How does a binder grip a helical surface where greasy side chains sit among charges of both signs? It has to cover the hydrophobic patches without leaving a buried charge short of a partner. That is the problem posed by our target, a bacterial polymerase nucleotidyl transferase domain-containing protein. Every structure and outcome here is a computed prediction, untested by experiment.

The target sequence: MVDIIEKHLSEIQQACRRFNVSRLEIFGSALSENFNPTSSDIDLLVEFKPLKQGQHADTYFGLLETMKRLFGRNVDLVMTTAIKNPYFLQEINNKKQVLYAA

The starting binder, a nanobody: DVQLVESGGGLVQPGGSLRLSCAASGDTSSIILMGWYRQAPGKQRELVATITSSGYPNYADSVKGRFTISRDNAKNTVYLQMNSLRPEDTAVYYCNAYALPEPPGIEDYWGQGTLVTVSS

Folding the sequences together gives this model.
């Protein structure tokens, strides 16, 4: 597990519980040899538990803001259901790490 | 609600040191991150340092190696030890607390600020 993620894991999991996350995973440069621990973007893949009507945007942006604050850098937060390209999804699934599973 | 009270600001010569304190009171149990921001005259507020509730620090590049953030969970207090101060560090320093209360919401609390002046 990337060191920056491990050191924030308690707060990441607290945020996931707070924002009704069912699964949160990290992918992309954080799992590569090119990751710069002070400046590289953090790429996260998220699935939410069932949400009430009208809650999706607030929940998504609340989690995104929280992650940006915790890591002190840009975060790309991608919902699994928004990925349309099956080859891209397969690439992500081959190299990702689970941070939280409800 | 959370109230934040900063202290420790003042006038210091270049190369000197100051220690800022930020005491949090009220409903502090949902705070996940506290930190220090600063704003110099005519400039936008910028991040200086943060510390998570579990004690993990992060620093802006401009202060790495000179400033140290720490916390005392028993006192709900965060400290910023500022060493090797430079005129460019002159600013009002603001304490911040970021909280995730129940029911779902985000709370972002700010202190009133404490002035740090670095001048010969």
């Amino acid at each position: 597990m990337v060191d920056i993620i491990e050191k924030h894991l308690s707060e990441i999991q607290q945020a996931c519980r707070r924002f009704n996350v069912s699964r949160l995973e990290i992918f992309g440069s954080a799992l590569s040899e090119n990751f710069n621990p002070t400046s590289s973007d953090i790429d996260l893949l998220v699935e939410f538990k069932p949400l009430k009507q009208g809650q999706h945007a607030d929940t998504y942006f609340g989690l995104l803001e929280t992650m940006k604050r915790l890591f002190g850098r840009n975060v790309d937060l991608v919902m699994t259901t928004a990925i349309k390209n099956p080859y891209f999804l397969q690439e992500i699934n081959n190299k990702k790490q689970v941070l939280y599973a409800a | 609600d959370v109230q934040l009270v900063e202290s420790g600001g003042g006038l210091v010569q270049p190369g000197g040191s100051l220690r800022l304190s930020c005491a949090a009171s009220g409903d502090t149990s949902s705070i996940i991150l506290m930190g220090w921001y600063r704003q110099a005259p005519g400039k936008q507020r910028e991040l200086v340092a943060t510390i998570t509730s579990s004690g993990y620090p992060n620093y802006a590049d401009s202060v790495k190696g000179r400033f140290t953030i720490s916390r005392d969970n028993a006192k709900n207090t965060v400290y910023l030890q500022m060493n090797s101060l430079r005129p460019e560090d002159t600013a009002v320093y603001y304490c911040n607390a970021y909280a995730l209360p129940e029911p779902p919401g985000i709370e972002d609390y700010w202190g009133q600020g404490t002035l740090v002046t670095v001048s010969s």

Numbering runs sequentially along each chain, without an antibody scheme, and all mutations are in the binder. At the start, its CDR1 loop rests against target Gln14, Arg69 and Leu70, and CDR2 meets target Lys7, His8 and Glu11. CDR3 spans from target Arg18 and Phe19 to Thr66 and Arg69. Each trial is built on and compared with the baseline, the best design so far.

## Trial 1: Position 98

Q: Does aspartate in place of Tyr98 enhance predicted affinity?

A: No, it is greatly diminished. The tyrosine hydrogen-bonds to target Thr66 and lies against Thr66 and Arg69. With aspartate, no reliable complex emerges, probably because a short carboxylate cannot replace a broad ring.

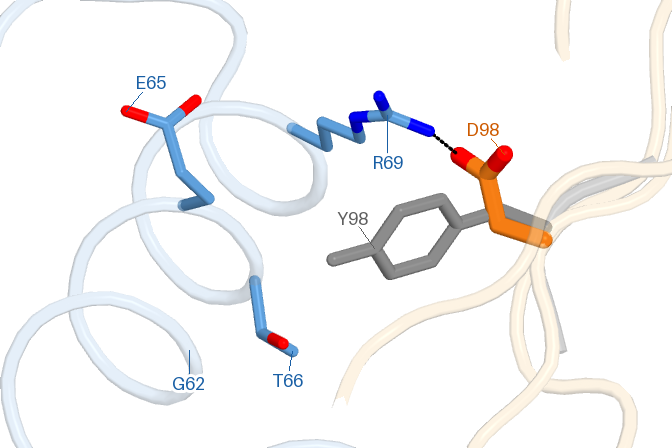
Aspartate (orange) in place of Tyr98 (gray), with target Gly62, Glu65, Thr66 and Arg69 (blue). Throughout, dashed lines are the polar contacts of just the one model drawn; some don't hold up in repeat predictions, and the text doesn't count them.

## Trial 2: Positions 32, 54, 104 and 105

Q: Do valine in place of Ile32, glutamate in place of Ser54, serine in place of Pro104 and aspartate in place of Gly105 render the binder less effective?

A: Yes, far less effective in prediction, and it cannot be placed with confidence. Ser54 normally hydrogen-bonds to target Glu11, which a glutamate might repel, but the trial isolates no cause.

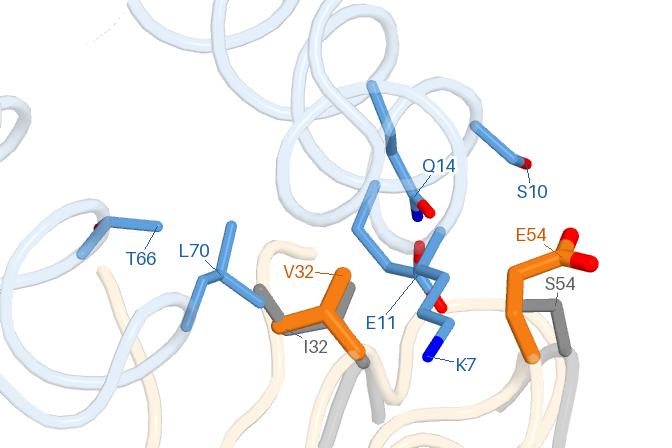
Glutamate in place of Ser54 and valine in place of Ile32, with target Glu11, Gln14 and Leu70.

## Trial 3: Position 32

Q: With only valine in place of Ile32, is the variant a poorer binder?

A: No, it is predicted to be equivalent. Both side chains nestle against target Gln14 and Leu70, so valine alone does not explain the previous loss. The baseline keeps isoleucine.

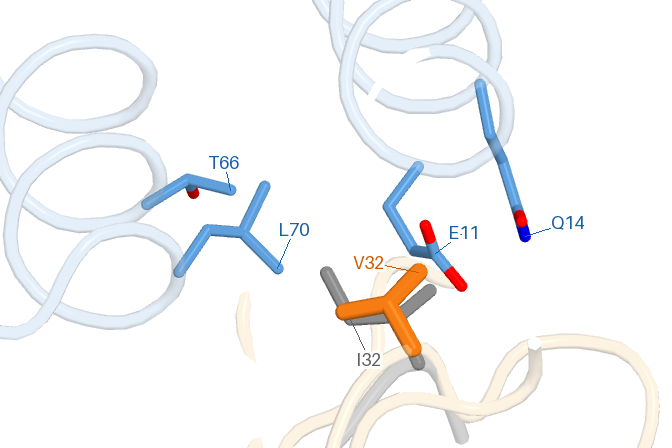
Valine in place of Ile32, with target Gln14 and Leu70.

## Trial 4: Position 108

Q: Arginine in place of Asp108 leaves binding about equal. True or false?

A: False; predicted binding is far worse, with no dependable pose. Asp108 forms a salt bridge with target Arg69, and reversing the charge presumably turns attraction into repulsion.

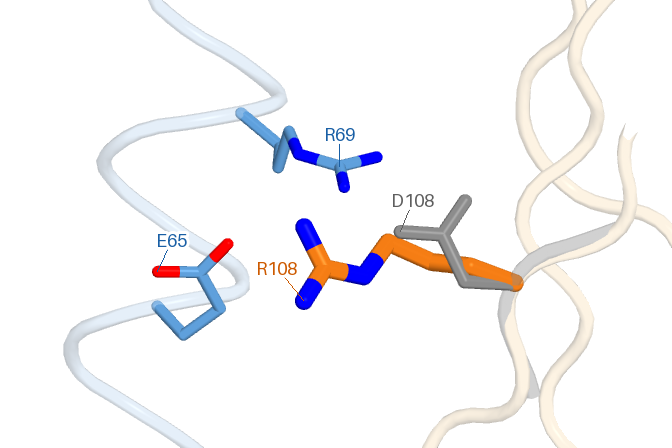
Arginine in place of Asp108, overlaid on the baseline pose, with target Glu65 and Arg69.

## Trial 5: Positions 96, 101, 102 and 108

Q: Do proline in place of Asn96, isoleucine in place of Pro101, arginine in place of Glu102 and proline in place of Asp108 enhance affinity?

A: No, computed affinity falls sharply and the pose becomes uncertain. The acid that pairs with target Arg69 is gone, and the new prolines may distort CDR3, though we cannot separate these effects.

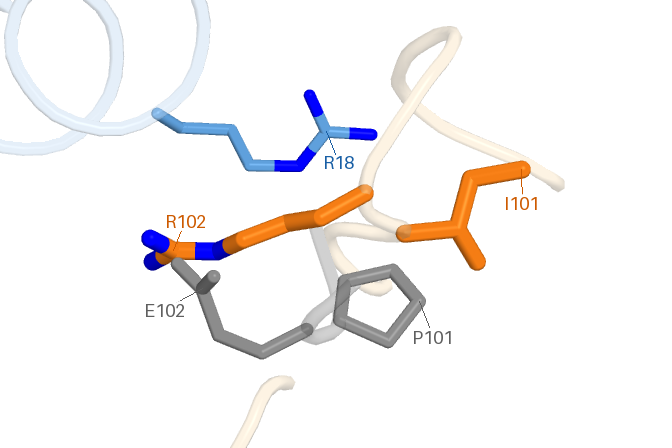
Arginine in place of Glu102 and isoleucine in place of Pro101, overlaid on the baseline pose, with target Arg18.

## Trial 6: Position 105

Q: Does alanine in place of Gly105 render the binder less effective?

A: No, it is modelled as about equally effective. The glycine's backbone hydrogen bond to target Arg18 disappears, but binder Pro103 now meets that arginine and binder Pro104 shifts to target Asp58, perhaps compensating. Glycine stays.

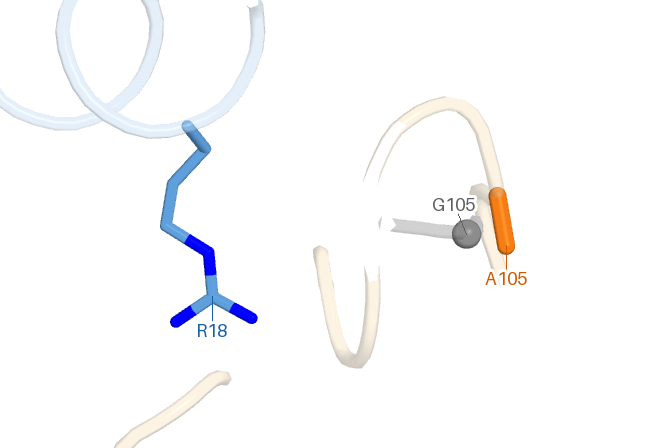
Alanine in place of Gly105, with target Arg18.

## Trial 7: Position 98

Q: Does arginine in place of Tyr98 make a poorer binder?

A: Yes, a far poorer one in prediction, without a trustworthy pose. Arginine removes the ring and would bring positive charge beside target Arg69. Since aspartate also fares badly, the missing ring is the likelier common cause.

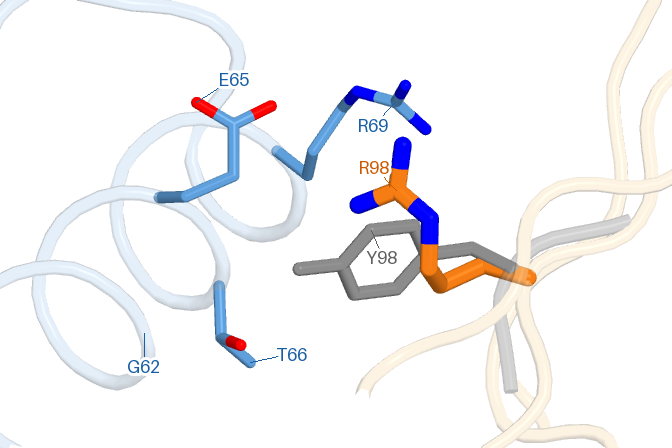
Arginine in place of Tyr98, overlaid on the baseline pose, with target Thr66 and Arg69.

## Trial 8: Position 104

Q: Glutamate in place of Pro104 leaves binding about equal. True or false?

A: False; the variant is predicted to bind better and becomes the baseline. Proline leans on target Arg18, whereas glutamate only grazes it. Charge attraction may contribute, but the contacts do not explain the gain.

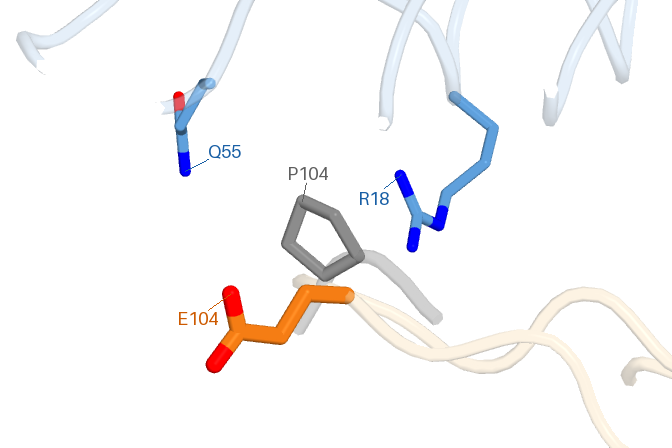
Glutamate in place of Pro104, with target Arg18 and Gln55.

## Trial 9: Position 108

Q: Does serine in place of Asp108 enhance affinity?

A: No, expected affinity is greatly diminished, and no convincing complex forms. Neutral serine would not repel target Arg69, which suggests that losing the salt bridge is damaging in itself.

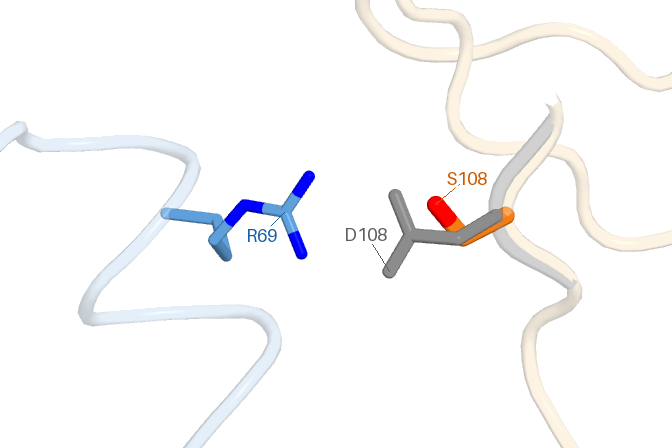
Serine in place of Asp108, overlaid on the baseline pose, with target Arg69.

## Trial 10: Position 98

Q: Does phenylalanine in place of Tyr98 render the binder less effective?

A: No, it is about equally effective in prediction. The hydrogen bond to target Thr66 goes, yet the ring still covers Thr66 and Arg69, so the hydroxyl looks dispensable. The baseline keeps tyrosine.

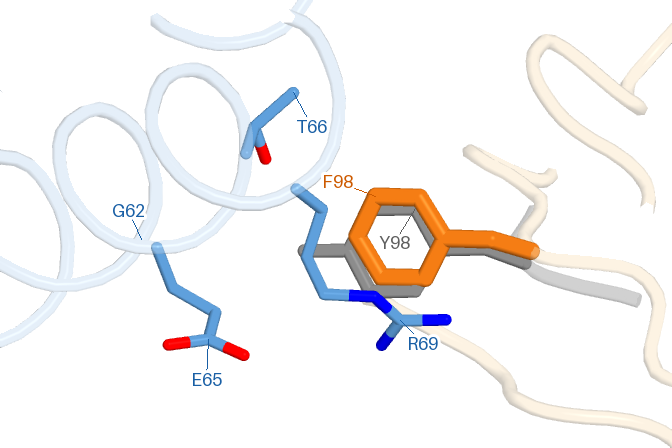
Phenylalanine in place of Tyr98, with target Thr66 and Arg69.

## Trial 11: Positions 52 and 58

Q: With serine in place of Thr52 and glutamine in place of Asn58, is the variant a poorer binder?

A: No, it is a better predicted binder, and both mutations carry forward. Asparagine only brushes target Phe71, while the longer glutamine rests on it and hydrogen-bonds to the backbone of target Leu70. Serine has less contact with target Glu11 than threonine does. Glutamine's reach is a plausible explanation, but neither mutation is tested alone.

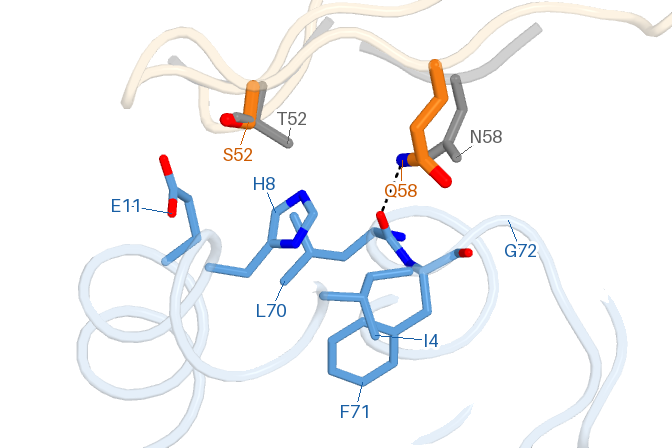
Glutamine in place of Asn58 and serine in place of Thr52, with target Glu11, Leu70 and Phe71.

## Trial 12: Positions 32, 56, 104 and 108

Q: Leucine in place of Ile32, phenylalanine in place of Tyr56, proline in place of Glu104 and glutamate in place of Asp108 leave binding about equal. True or false?

A: False; modelled binding is worse. Proline gives up the glutamate's contact with target Arg18, although the salt bridge to target Arg69 and the ring against target Lys7 and His8 survive. No single mutation can be blamed.

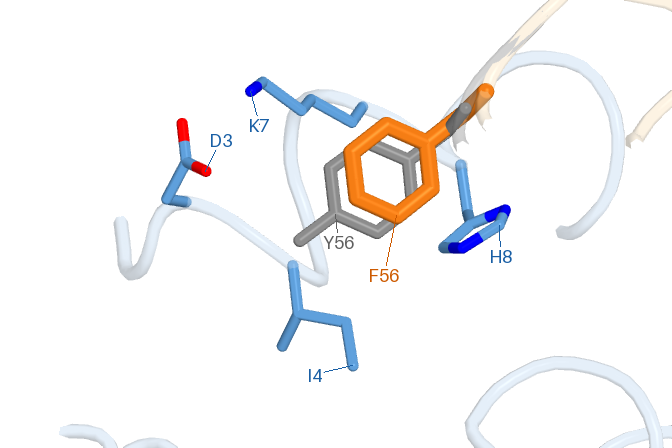
Phenylalanine in place of Tyr56, with target Lys7 and His8.

## Trial 13: Position 98

Q: On the present baseline, does phenylalanine in place of Tyr98 enhance affinity?

A: No, predicted affinity is comparable, and tyrosine stays. Once more, the ring holds its place against target Thr66 and Arg69 without the hydrogen bond.

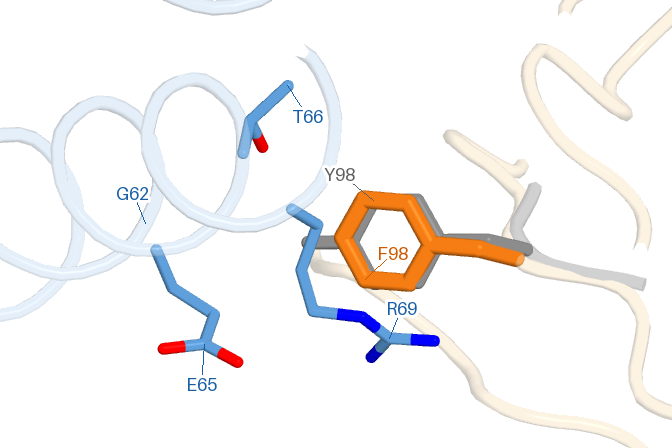
Phenylalanine in place of Tyr98, with target Gly62, Glu65, Thr66 and Arg69.

## Trial 14: Position 56

Q: Does methionine in place of Tyr56 render the binder less effective?

A: Yes, it is computed to be less effective. Both side chains touch target Lys7 and His8, and new hydrogen bonds even appear nearby, so the contacts leave the loss unexplained. Perhaps a rigid ring fits better than a flexible chain.

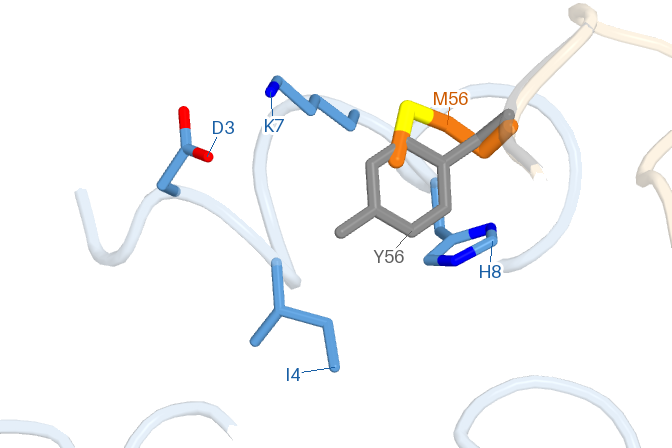
Methionine in place of Tyr56, with target Lys7 and His8.

## Trial 15: Positions 32, 98, 101 and 104

Q: Do leucine in place of Ile32, aspartate in place of Tyr98, leucine in place of Pro101 and alanine in place of Glu104 make a poorer binder?

A: Yes, a much poorer one in prediction. Aspartate gains a salt bridge to target Arg69 but leaves target Thr66. Trial 1 makes it the leading suspect: a charge pair seems no substitute for the ring.

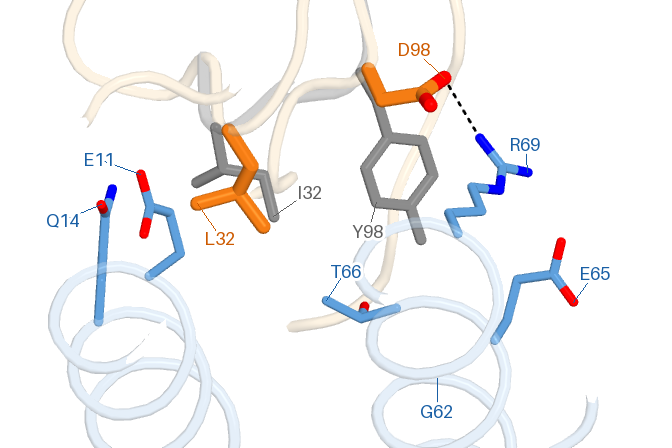
Aspartate in place of Tyr98 and leucine in place of Ile32, with target Gln14, Thr66 and Arg69.

## Trial 16: Positions 56, 58, 100 and 105

Q: Glutamine in place of Tyr56, isoleucine in place of Gln58, alanine in place of Leu100 and tryptophan in place of Gly105 leave binding about equal. True or false?

A: False; predicted binding is far worse. Alanine loses the leucine's spread across target Ala15, Arg18, Phe19 and Thr66, and isoleucine loses the hydrogen bond to target Leu70. Either could matter, as could the other mutations.

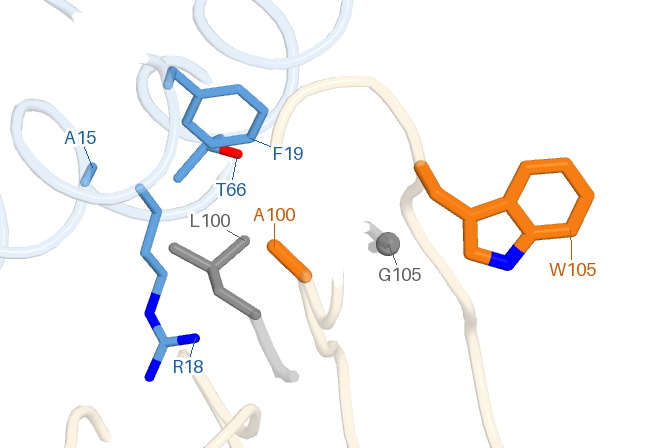
Alanine in place of Leu100 and tryptophan in place of Gly105, with target Ala15, Arg18 and Phe19.

## Trial 17: Positions 28, 98, 101 and 104

Q: Do isoleucine in place of Thr28, phenylalanine in place of Tyr98, leucine in place of Pro101 and proline in place of Glu104 enhance affinity?

A: Yes, predicted affinity is enhanced, and all four enter the baseline. Position 101 loses its backbone hydrogen bond to target Arg18, but binder Glu102 gains a salt bridge there, and Pro104 settles on target Phe19. Ile28 makes no lasting contact, and Phe98 alone is neutral in earlier trials. A rearranged CDR3 may explain the gain, though the credit belongs to the group.

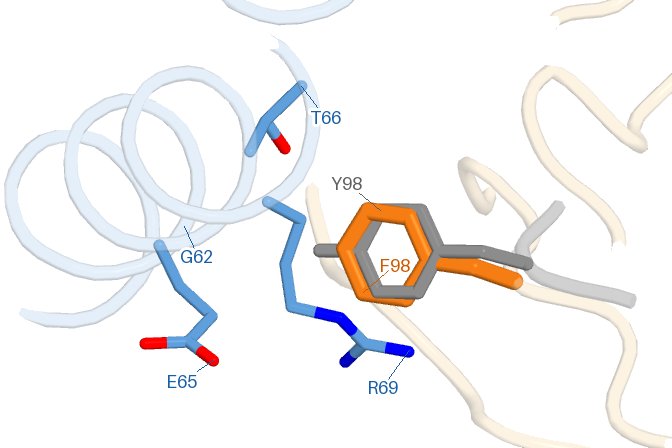
Phenylalanine in place of Tyr98, with target Thr66 and Arg69.

## Trial 18: Positions 33 and 98

Q: Do glutamate in place of Leu33 and aspartate in place of Phe98 render the binder less effective?

A: Yes, far less effective in prediction, with no credible pose. Both original side chains press against target Arg69, which apparently prefers nonpolar cover to acids at one or both positions.

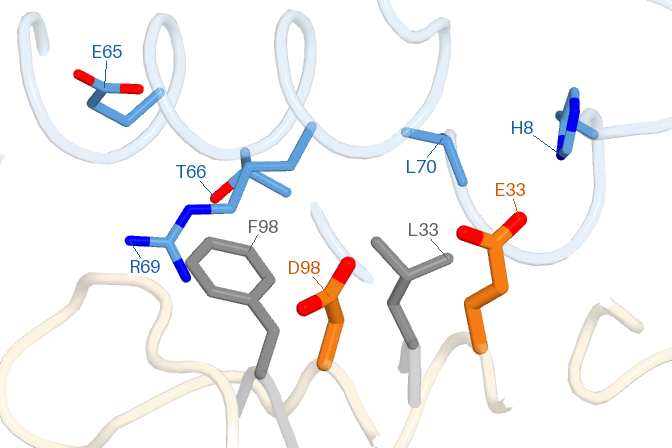
Aspartate in place of Phe98 and glutamate in place of Leu33, with target Thr66 and Arg69.

## What the target wants

The best design comes from trial 17. It has a confidently modelled interface and is predicted to bind far better than the start. It differs at Ile28, Ser52, Gln58, Phe98 and Leu101, with position 104 back at proline.

Its sequence: DVQLVESGGGLVQPGGSLRLSCAASGDISSIILMGWYRQAPGKQRELVATISSSGYPQYADSVKGRFTISRDNAKNTVYLQMNSLRPEDTAVYYCNAFALLEPPGIEDYWGQGTLVTVSS

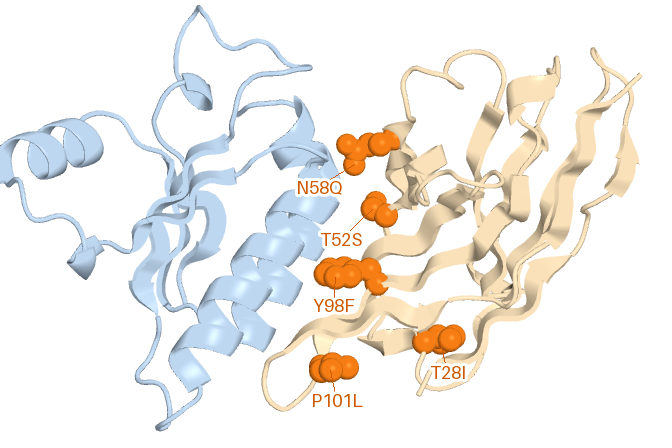
The final complex, with the target pale blue, the binder pale orange and side chains that differ from the start as orange spheres.

The predictions most clearly favor an aromatic ring at binder position 98, either tyrosine or phenylalanine, over target Thr66 and Arg69, and an acid at binder position 108 to pair with that arginine. They also favor tyrosine over methionine at position 56, against target Lys7 and His8. Position 32 accepts isoleucine or valine, and position 105 glycine or alanine.

Other preferences rest on grouped mutations or the final structure. Nonpolar Leu33 lies against target Arg69, while Leu100 and Pro104 cover target Phe19. Small, polar Ser53 and Ser54 hydrogen-bond to target Glu11, Gln58 reaches the backbone of target Leu70, and Glu102 pairs with target Arg18.

The predictions argue against charge at position 98 and against losing the acid at 108. More tentatively, they disfavor shrinking Leu100 or placing acids at binder positions 33 and 54.